Q: What is the target, and where does the binder sit?
Target sequence: MSGFAKMTTYKKEEFLEKEILNYLQKIHQPATRTQIAEYLVKNTDSIPNDSLKYVTSKKTGREYVPFMNRLSFAITSLRKAQLIDHPKRGTTVLTKLGQDINPDNEKYIHKLVMKGWAKL
Starting design, a 92-residue minibinder: MKKLYLFIDMEDRGSDLLERAREIAREVAEKLGSDSFELEQGEPVRIEGILFAPFVAVIEKKKEMSPEEINDLLDEKEEEYGHVALNFYEED

Co-folded model of the target and the binder:
């Protein structure tokens, strides 16, 4: 139905990486993971309005939000790409590179992300 | 002949993260026809009080699977385990 829900996992990550960078570049200040999630769900037509609903894991029995898992992975990828960082409070901020990068340059961002993951 | 890189980002909820990541990697490797894989844990990071641990598994693709089939497998594992996000990359 929605464009985001129909994406493959790989495309979902790329989409979220771009949208996170756009948001952080726009607000020019630290944001929490929850602030990012709420902004994107509210302001991105392709993301379903109910994306923050809880589901229950069959293996652990614990509640979680699948969209938050996708978002957290994208945040981790951006950190590995050195485009964001988490200062001592654990909020998300742009690095110098993250401030300067063009979020539409998907191939360059992908290259940085893959390089960062390869280094663990 | 080809390698698949399985990226695992796991939320610490008081369980053995390494053992869970290893189990996921083993299950994916089995579907790819491999009976072994390399697994490396990266530096955990705390985001808003939640500890996240990244892992990378390197798996030999001994069985042909389309990107769509791999994506479906990973979606299934995410639903099965919860609190984990998976992605993959294929290198030539």
């Amino acid at each position: 139905m929605s464009g985001f829900a129909k994406m493959t996992t790989y495309k979902k990550e790329e989409f979220l990486e771009k949208e996170i960078l756009n948001y952080l570049q726009k607000i020019h200040q630290p944001a929490t993971r929850t602030q990012i999630a709420e902004y994107l769900v509210k302001n991105t037509d392709s993301i379903p309005n109910d994306s923050l609903k809880y589901v229950t894991s069959k293996k652990t029995g614990r509640e979680y939000v699948p969209f938050m898992n996708r978002l957290s992975f994208a945040i981790t990828s951006l950190r590995k790409a050195q485009l964001i960082d988490h200062p001592k409070r654990g909020t998300t901020v742009l690095t110098k590179l993250g401030q300067d990068i063009n979020p539409d340059n998907e191939k360059y961002i992908h290259k940085l992300v893959m390089k960062g993951w390869a280094k663990l | 002949m080809k390698k698949l890189y399985l990226f695992i980002d796991m939320e610490d909820r008081g369980s053995d993260l390494l053992e869970r990541a290893r189990e996921i990697a083993r299950e994916v490797a089995e579907k790819l026809g491999s009976d072994s894989f390399e697994l490396e844990q990266g530096e955990p990071v705390r985001i808003e009080g939640i500890l996240f641990a990244p892992f990378v598994a390197v798996i030999e693709k001994k069985k042909e699977m389309s990107p769509e089939e791999i994506n479906d497998l990973l979606d299934e594992k995410e639903e099965e385990y919860g609190h984990v996000a998976l992605n993959f990359y294929e290198e030539d």

A: The target is a Lactobacillaceae protein containing an Mrr-like N-terminal restriction system domain. Its site includes helical residues such as Phe73 and Trp117, the stretch from Ser57 to Tyr64, and the area around Arg33. All structures and binding effects here are computed, not measured.

Q: Is mutating the binder's glutamate 48 to glutamine predicted to disrupt association?

A: Yes, association is predicted to suffer. Binder loop residue Glu48 rests against the target's Thr32 and Arg33, hydrogen bonding to the latter's backbone. The mutant cannot be placed reliably, so the negative charge may matter. The starting design remains the current lead.

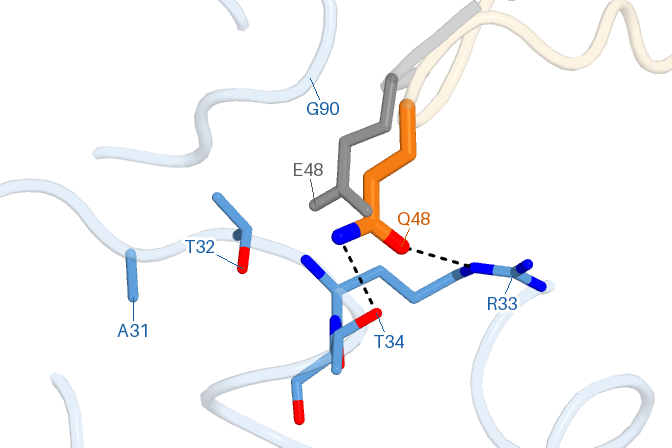
Glutamate 48 to glutamine near the target's Thr32 and Arg33, with the old side chain gray, the new one orange and target residues blue. Dashes in these pictures mark polar contacts in a single prediction; the text counts only contacts that most of the models share.

Q: Do glutamate 43 to aspartate, valine 45 to isoleucine and leucine 86 to glutamate reduce predicted affinity?

A: Yes, they reduce it. In the lead, Glu43 grazes the target, Val45 leans on target Arg79, and Leu86's backbone bonds to target Arg70. With no dependable model of the mutant complex, the cause is unclear.

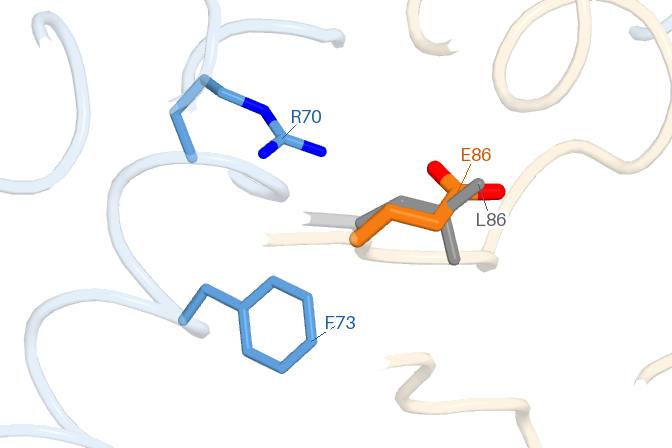
Leucine 86 to glutamate beside the target's Arg70 and Phe73.

Q: What affinity change is expected from asparagine 71 to aspartate with glutamate 79 to alanine?

A: An increase, making this the current lead. Both lie in the binder's second helix. Asp71 keeps asparagine's hydrogen bonds to target Thr9, perhaps strengthened by charge. Glu79 hardly reached the target, whereas Ala79 bonds backbone to backbone with target Lys58. Binder Tyr81 trades a bond to target Ser57 for one to Lys59. Either mutation could be responsible.

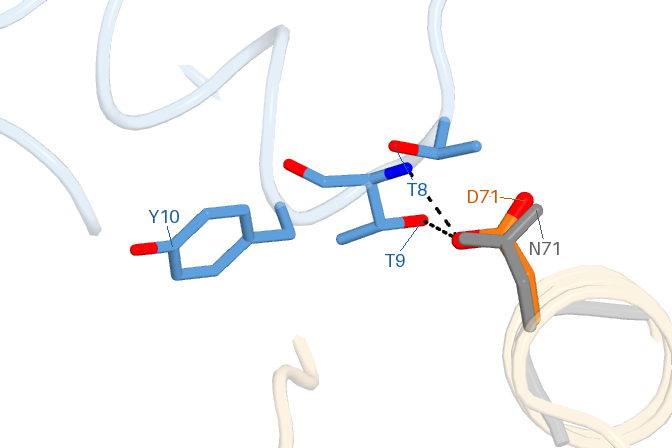
Asparagine 71 to aspartate beside the target's Thr8, Thr9 and Tyr10.

Q: With isoleucine 8 to tyrosine and glutamate 78 to arginine, does the mutant retain less predicted affinity than the current lead?

A: Yes, far less, and its placement is uncertain. Binder Ile8 only brushes target Trp117, but Glu78 forms a salt bridge with target Arg70. Arginine could turn that attraction into repulsion, though the bulky tyrosine may also contribute.

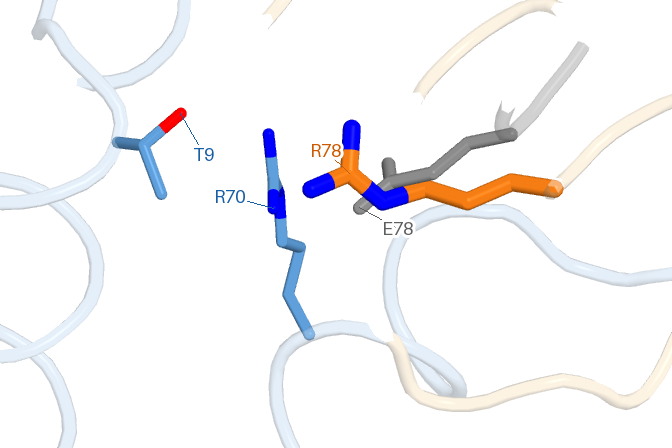
Glutamate 78 to arginine near the target's Thr9 and Arg70.

Q: Are phenylalanine 7 to glutamate and histidine 83 to glycine predicted to disrupt association?

A: Yes, severely in the prediction, leaving no trustworthy pose. Phe7, on the binder's first strand, covers the target's Phe73, Met114 and Trp117. Binder loop residue His83 lies against target Arg62 and Tyr64 and bonds to Glu63's backbone. Both rings go at once, so neither can be singled out.

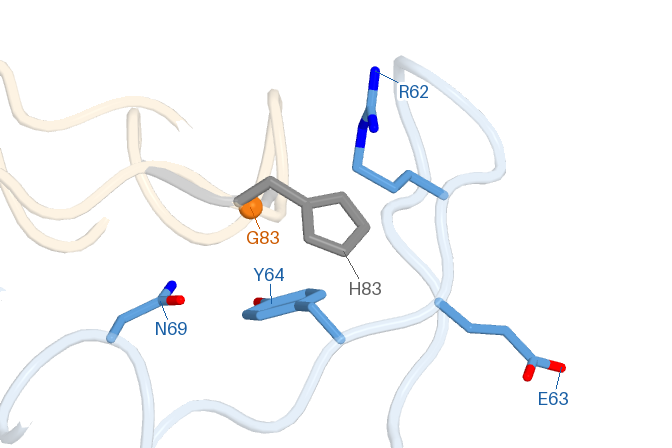
Histidine 83 to glycine beside the target's Arg62, Glu63 and Tyr64.

Q: Do tyrosine 81 to phenylalanine and histidine 83 to leucine lower predicted affinity?

A: Yes, they lower it. Binder Phe81 still touches target Lys59, and Leu83 still touches target Arg62 and Tyr64, but the hydrogen bonds to Lys59 and Glu63 vanish. This suggests that packing alone is insufficient along this polar edge.

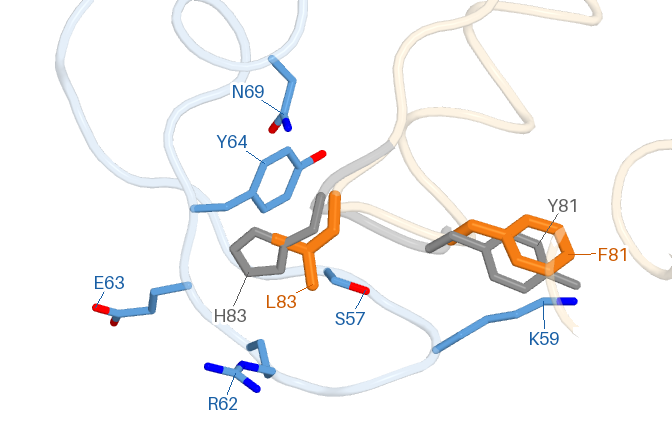
Tyrosine 81 to phenylalanine and histidine 83 to leucine near the target's Lys59, Glu63 and Tyr64.

Q: What is expected of affinity with arginine 13 to lysine, glutamate 78 to asparagine and leucine 86 to isoleucine?

A: No change to speak of, so the lead stays. Binder Lys13 still puts positive charge near target Arg62, and Ile86 preserves the backbone bond to target Arg70. Asn78 gives up the salt bridge to Arg70, which appears dispensable in this combination.

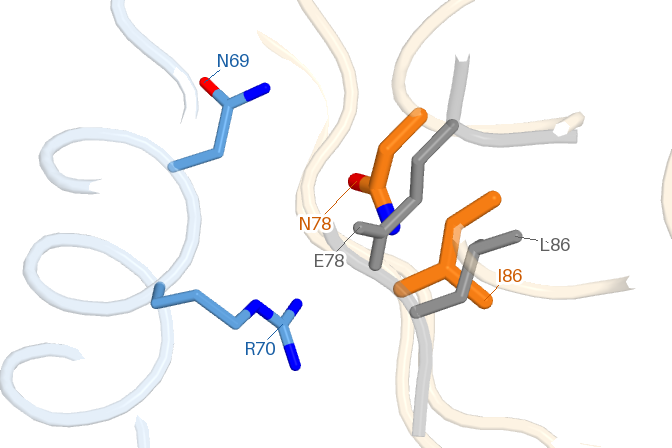
Glutamate 78 to asparagine and leucine 86 to isoleucine beside the target's Asn69 and Arg70.

Q: Does the mutant with histidine 83 to asparagine and asparagine 87 to aspartate retain less predicted affinity?

A: Yes, much less, with no reliable pose. Asparagine may be too short to reproduce His83's contacts. Asn87, on the binder's last strand, rests on target Thr9 and Phe73, where a charge could be costly to bury. Either explanation is possible.

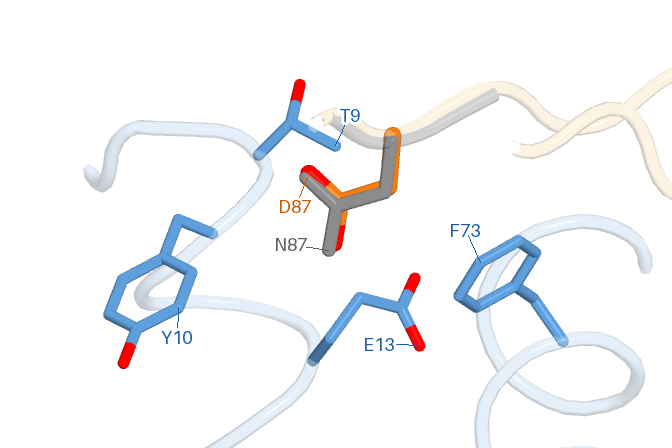
Asparagine 87 to aspartate, overlaid on the lead's pose, near the target's Thr9, Glu13 and Phe73.

Q: Is arginine 13 to glutamine predicted to disrupt association?

A: No, predicted association is essentially unaffected, and the lead stands. Binder loop residue Arg13 lies against the like-charged target Arg62, while glutamine scarcely reaches it. Any relief from repulsion may be offset by lost contact.

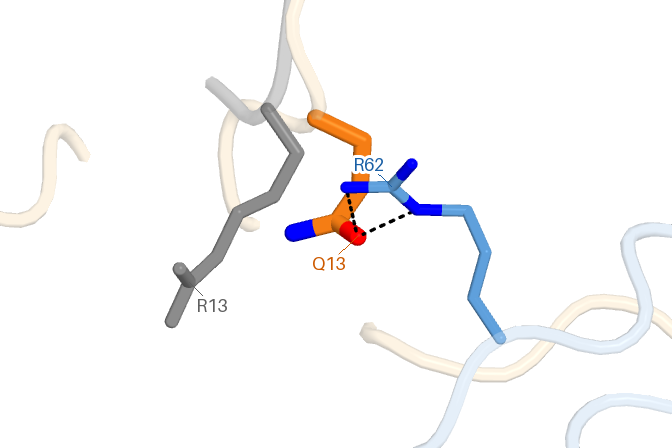
Arginine 13 to glutamine beside the target's Arg62.

Q: Do phenylalanine 52 to isoleucine and valine 84 to aspartate reduce predicted affinity?

A: Yes, and the modelled pose becomes doubtful. Both are binder strand residues: Phe52 sits against target Ser72, and Val84's backbone bonds to target Asn69. Losing the ring could loosen packing, or aspartate, a poor strand former, could unsettle that backbone.

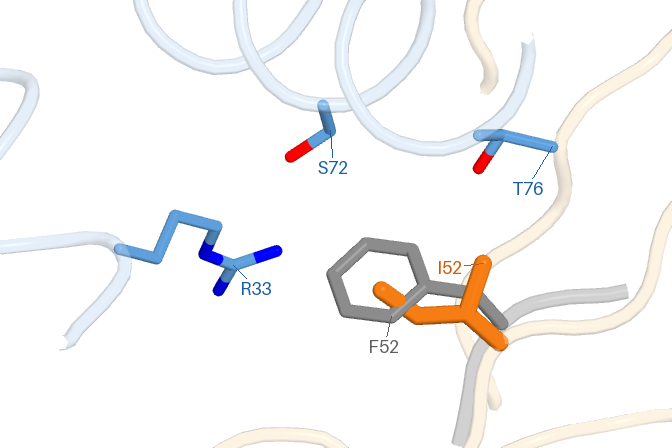
Phenylalanine 52 to isoleucine near the target's Arg33, Ser72 and Thr76.

Q: What affinity change is expected from isoleucine 8 to methionine, glutamate 40 to valine and glutamate 48 to aspartate?

A: A large increase, and this becomes the current lead. Binder Met8, like isoleucine, only skims target Trp117. Val40, on the second strand, meets target Leu120, where glutamate had no lasting contact. Asp48 keeps its charge and its contacts with target Thr32 and Arg33, adding a backbone bond to Gly90. The shorter acid may draw the loop closer, but the credit cannot be divided.

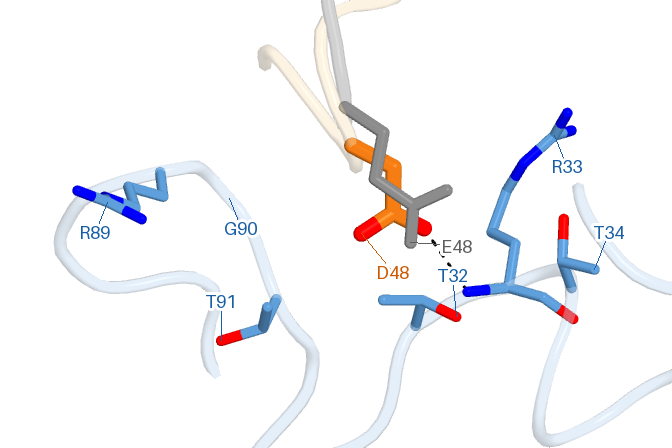
Glutamate 48 to aspartate among the target's Thr32, Arg33 and Gly90.

Q: With phenylalanine 7 to glutamate, aspartate 71 to lysine and alanine 79 to aspartate, is less predicted affinity retained?

A: Yes, far less, and no convincing complex emerges. Binder Phe7's aromatic packing, Asp71's bonds to target Thr9 and Ala79's backbone bond to target Lys58 are all at stake. The charge reversal at 71 is one suspect among several.

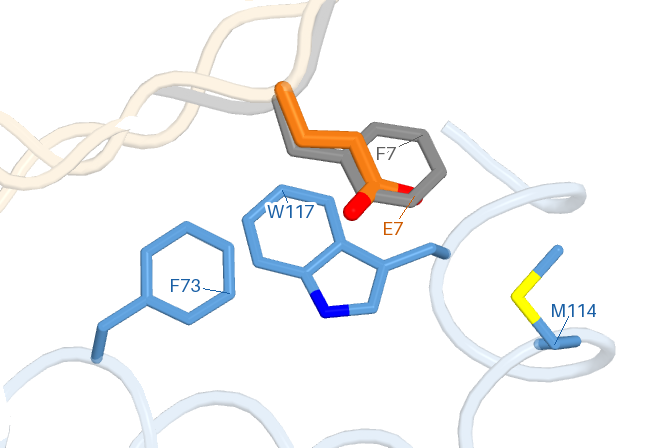
Phenylalanine 7 to glutamate beside the target's Phe73, Met114 and Trp117.

Q: Is aspartate 9 to leucine predicted to disrupt association?

A: No, it is predicted to promote association, giving a new lead. Asp9, on the binder's first strand, touches target Phe73 and hydrogen bonds to Thr76. Leucine loses that bond but packs against both, plus Ser72. A nonpolar side chain probably suits this aromatic neighborhood better than a partly buried charge.

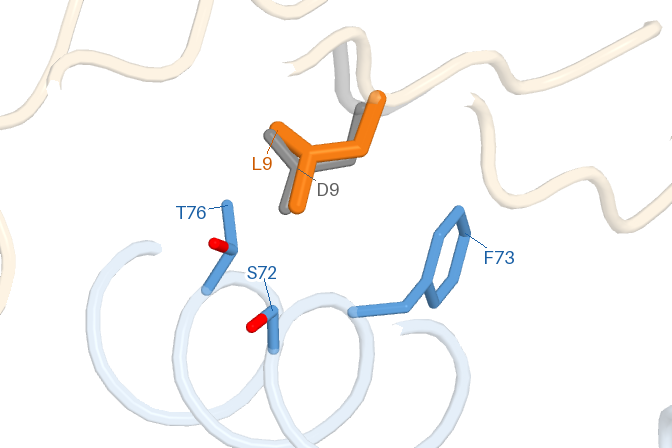
Aspartate 9 to leucine against the target's Ser72, Phe73 and Thr76.

Q: Do phenylalanine 7 to leucine and arginine 13 to glutamine reduce predicted affinity?

A: No, they raise it, and both carry forward. Binder Leu7 keeps target Phe73 and Trp117 but releases Met114, while Gln13 removes the like charge near target Arg62. Glutamine alone made no difference in an earlier lead, hinting at a role for leucine, though the contacts show no obvious packing gain.

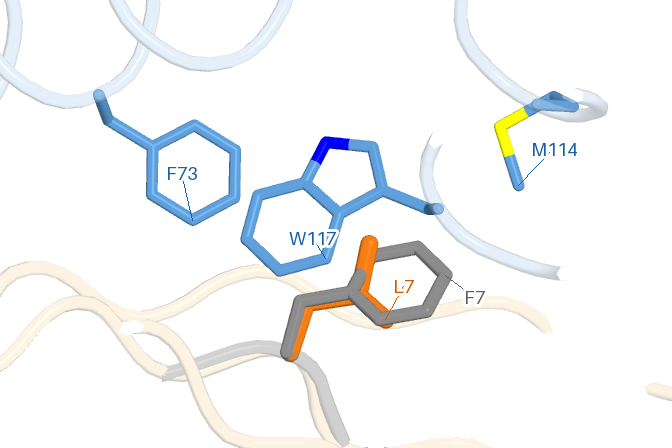
Phenylalanine 7 to leucine near the target's Phe73, Met114 and Trp117.

Q: What affinity change is expected for valine 40 to threonine?

A: None to speak of, so valine stays. The similarly shaped threonine also rests on target Leu120, and its hydroxyl appears tolerated.

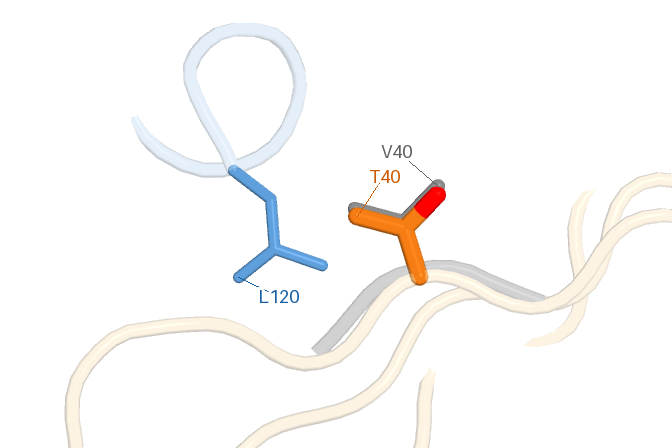
Valine 40 to threonine beside the target's Leu120.

Q: Does the tyrosine 89 to serine mutant retain less predicted affinity?

A: No, about the same, and the lead is unchanged. Tyr89, on the binder's last strand, lies against target Met114, which serine hardly reaches. That contact seems to contribute little.

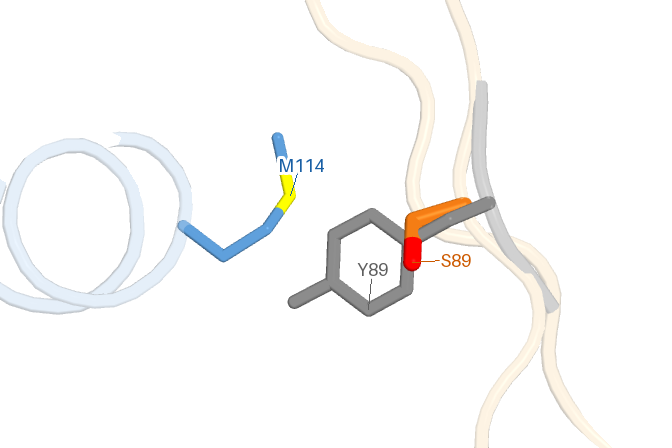
Tyrosine 89 to serine beside the target's Met114.

Q: Are leucine 7 to glutamate and glutamate 80 to lysine predicted to disrupt association?

A: No, predicted association is about level, and neither is kept. Binder Glu7 still contacts target Phe73 and Trp117, so glutamate here is not always damaging. Lys80 keeps the backbone bond to target Lys59 and adds others to Ser57 and Lys58, while binder Glu27 and Tyr81 lose their bonds to Lys59. Gains may be masking losses.

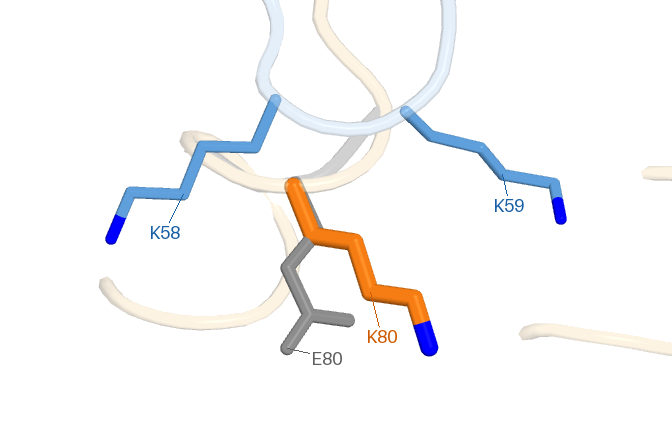
Glutamate 80 to lysine beside the target's Lys58 and Lys59.

Q: Do methionine 8 to arginine and glutamate 78 to leucine reduce predicted affinity?

A: Yes, sharply. Binder Arg8 goes beyond methionine's glancing contact, packing against target Phe73 and Trp117, forming a salt bridge with Glu13 and bonding to Ser77. But Leu78 loses target Arg70, and the binder shifts, pulling Leu7 off Phe73 and Trp117 and Leu9 off Ser72. The new contacts apparently cannot compensate.

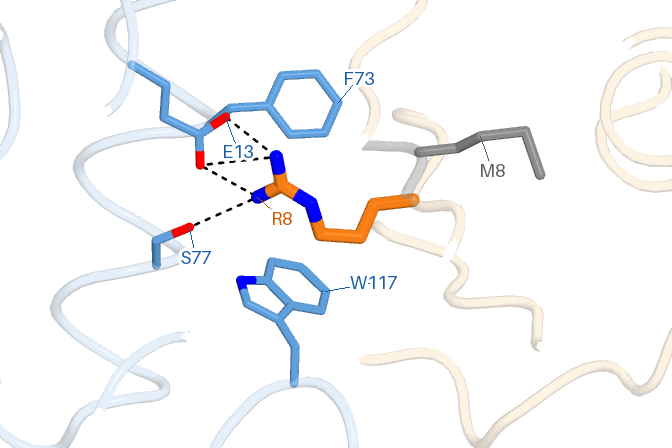
Methionine 8 to arginine among the target's Glu13, Phe73, Ser77 and Trp117.

Q: Which design is best overall?

A: The lead carrying Leu7, Met8, Leu9, Gln13, Val40, Asp48, Asp71 and Ala79. It is predicted to bind far better than the start, with a confidently modelled interface.
Final sequence: MKKLYLLMLMEDQGSDLLERAREIAREVAEKLGSDSFELVQGEPVRIDGILFAPFVAVIEKKKEMSPEEIDDLLDEKEAEYGHVALNFYEED

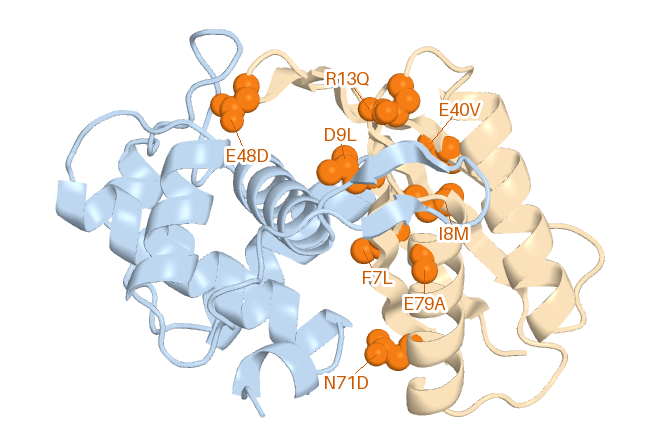
The final complex, with the target pale blue, the binder pale orange and side chains differing from the start as orange spheres.

Q: What does this target want from a binder?

A: The predictions favor nonpolar packing around the target's Phe73 and Trp117, most clearly leucine at binder position 9, accompanied by Leu7. Around that center, they favor an acid at 48 near target Arg33, with aspartate in the best design, and valine or threonine at 40 against target Leu120.

Along the polar edge, they favor keeping the hydrogen bonding of binder Asp71, Tyr81 and His83, and the backbone bonds running from 79 to 86. Binder positions 13 and 89 look permissive.

They argue against glutamine at 48 and aspartate at 9. More tentatively, since these mutations came in combinations, avoid replacing His83, bulky residues at 8, lysine at 71, arginine or leucine at 78, and acids at 84, 86 or 87.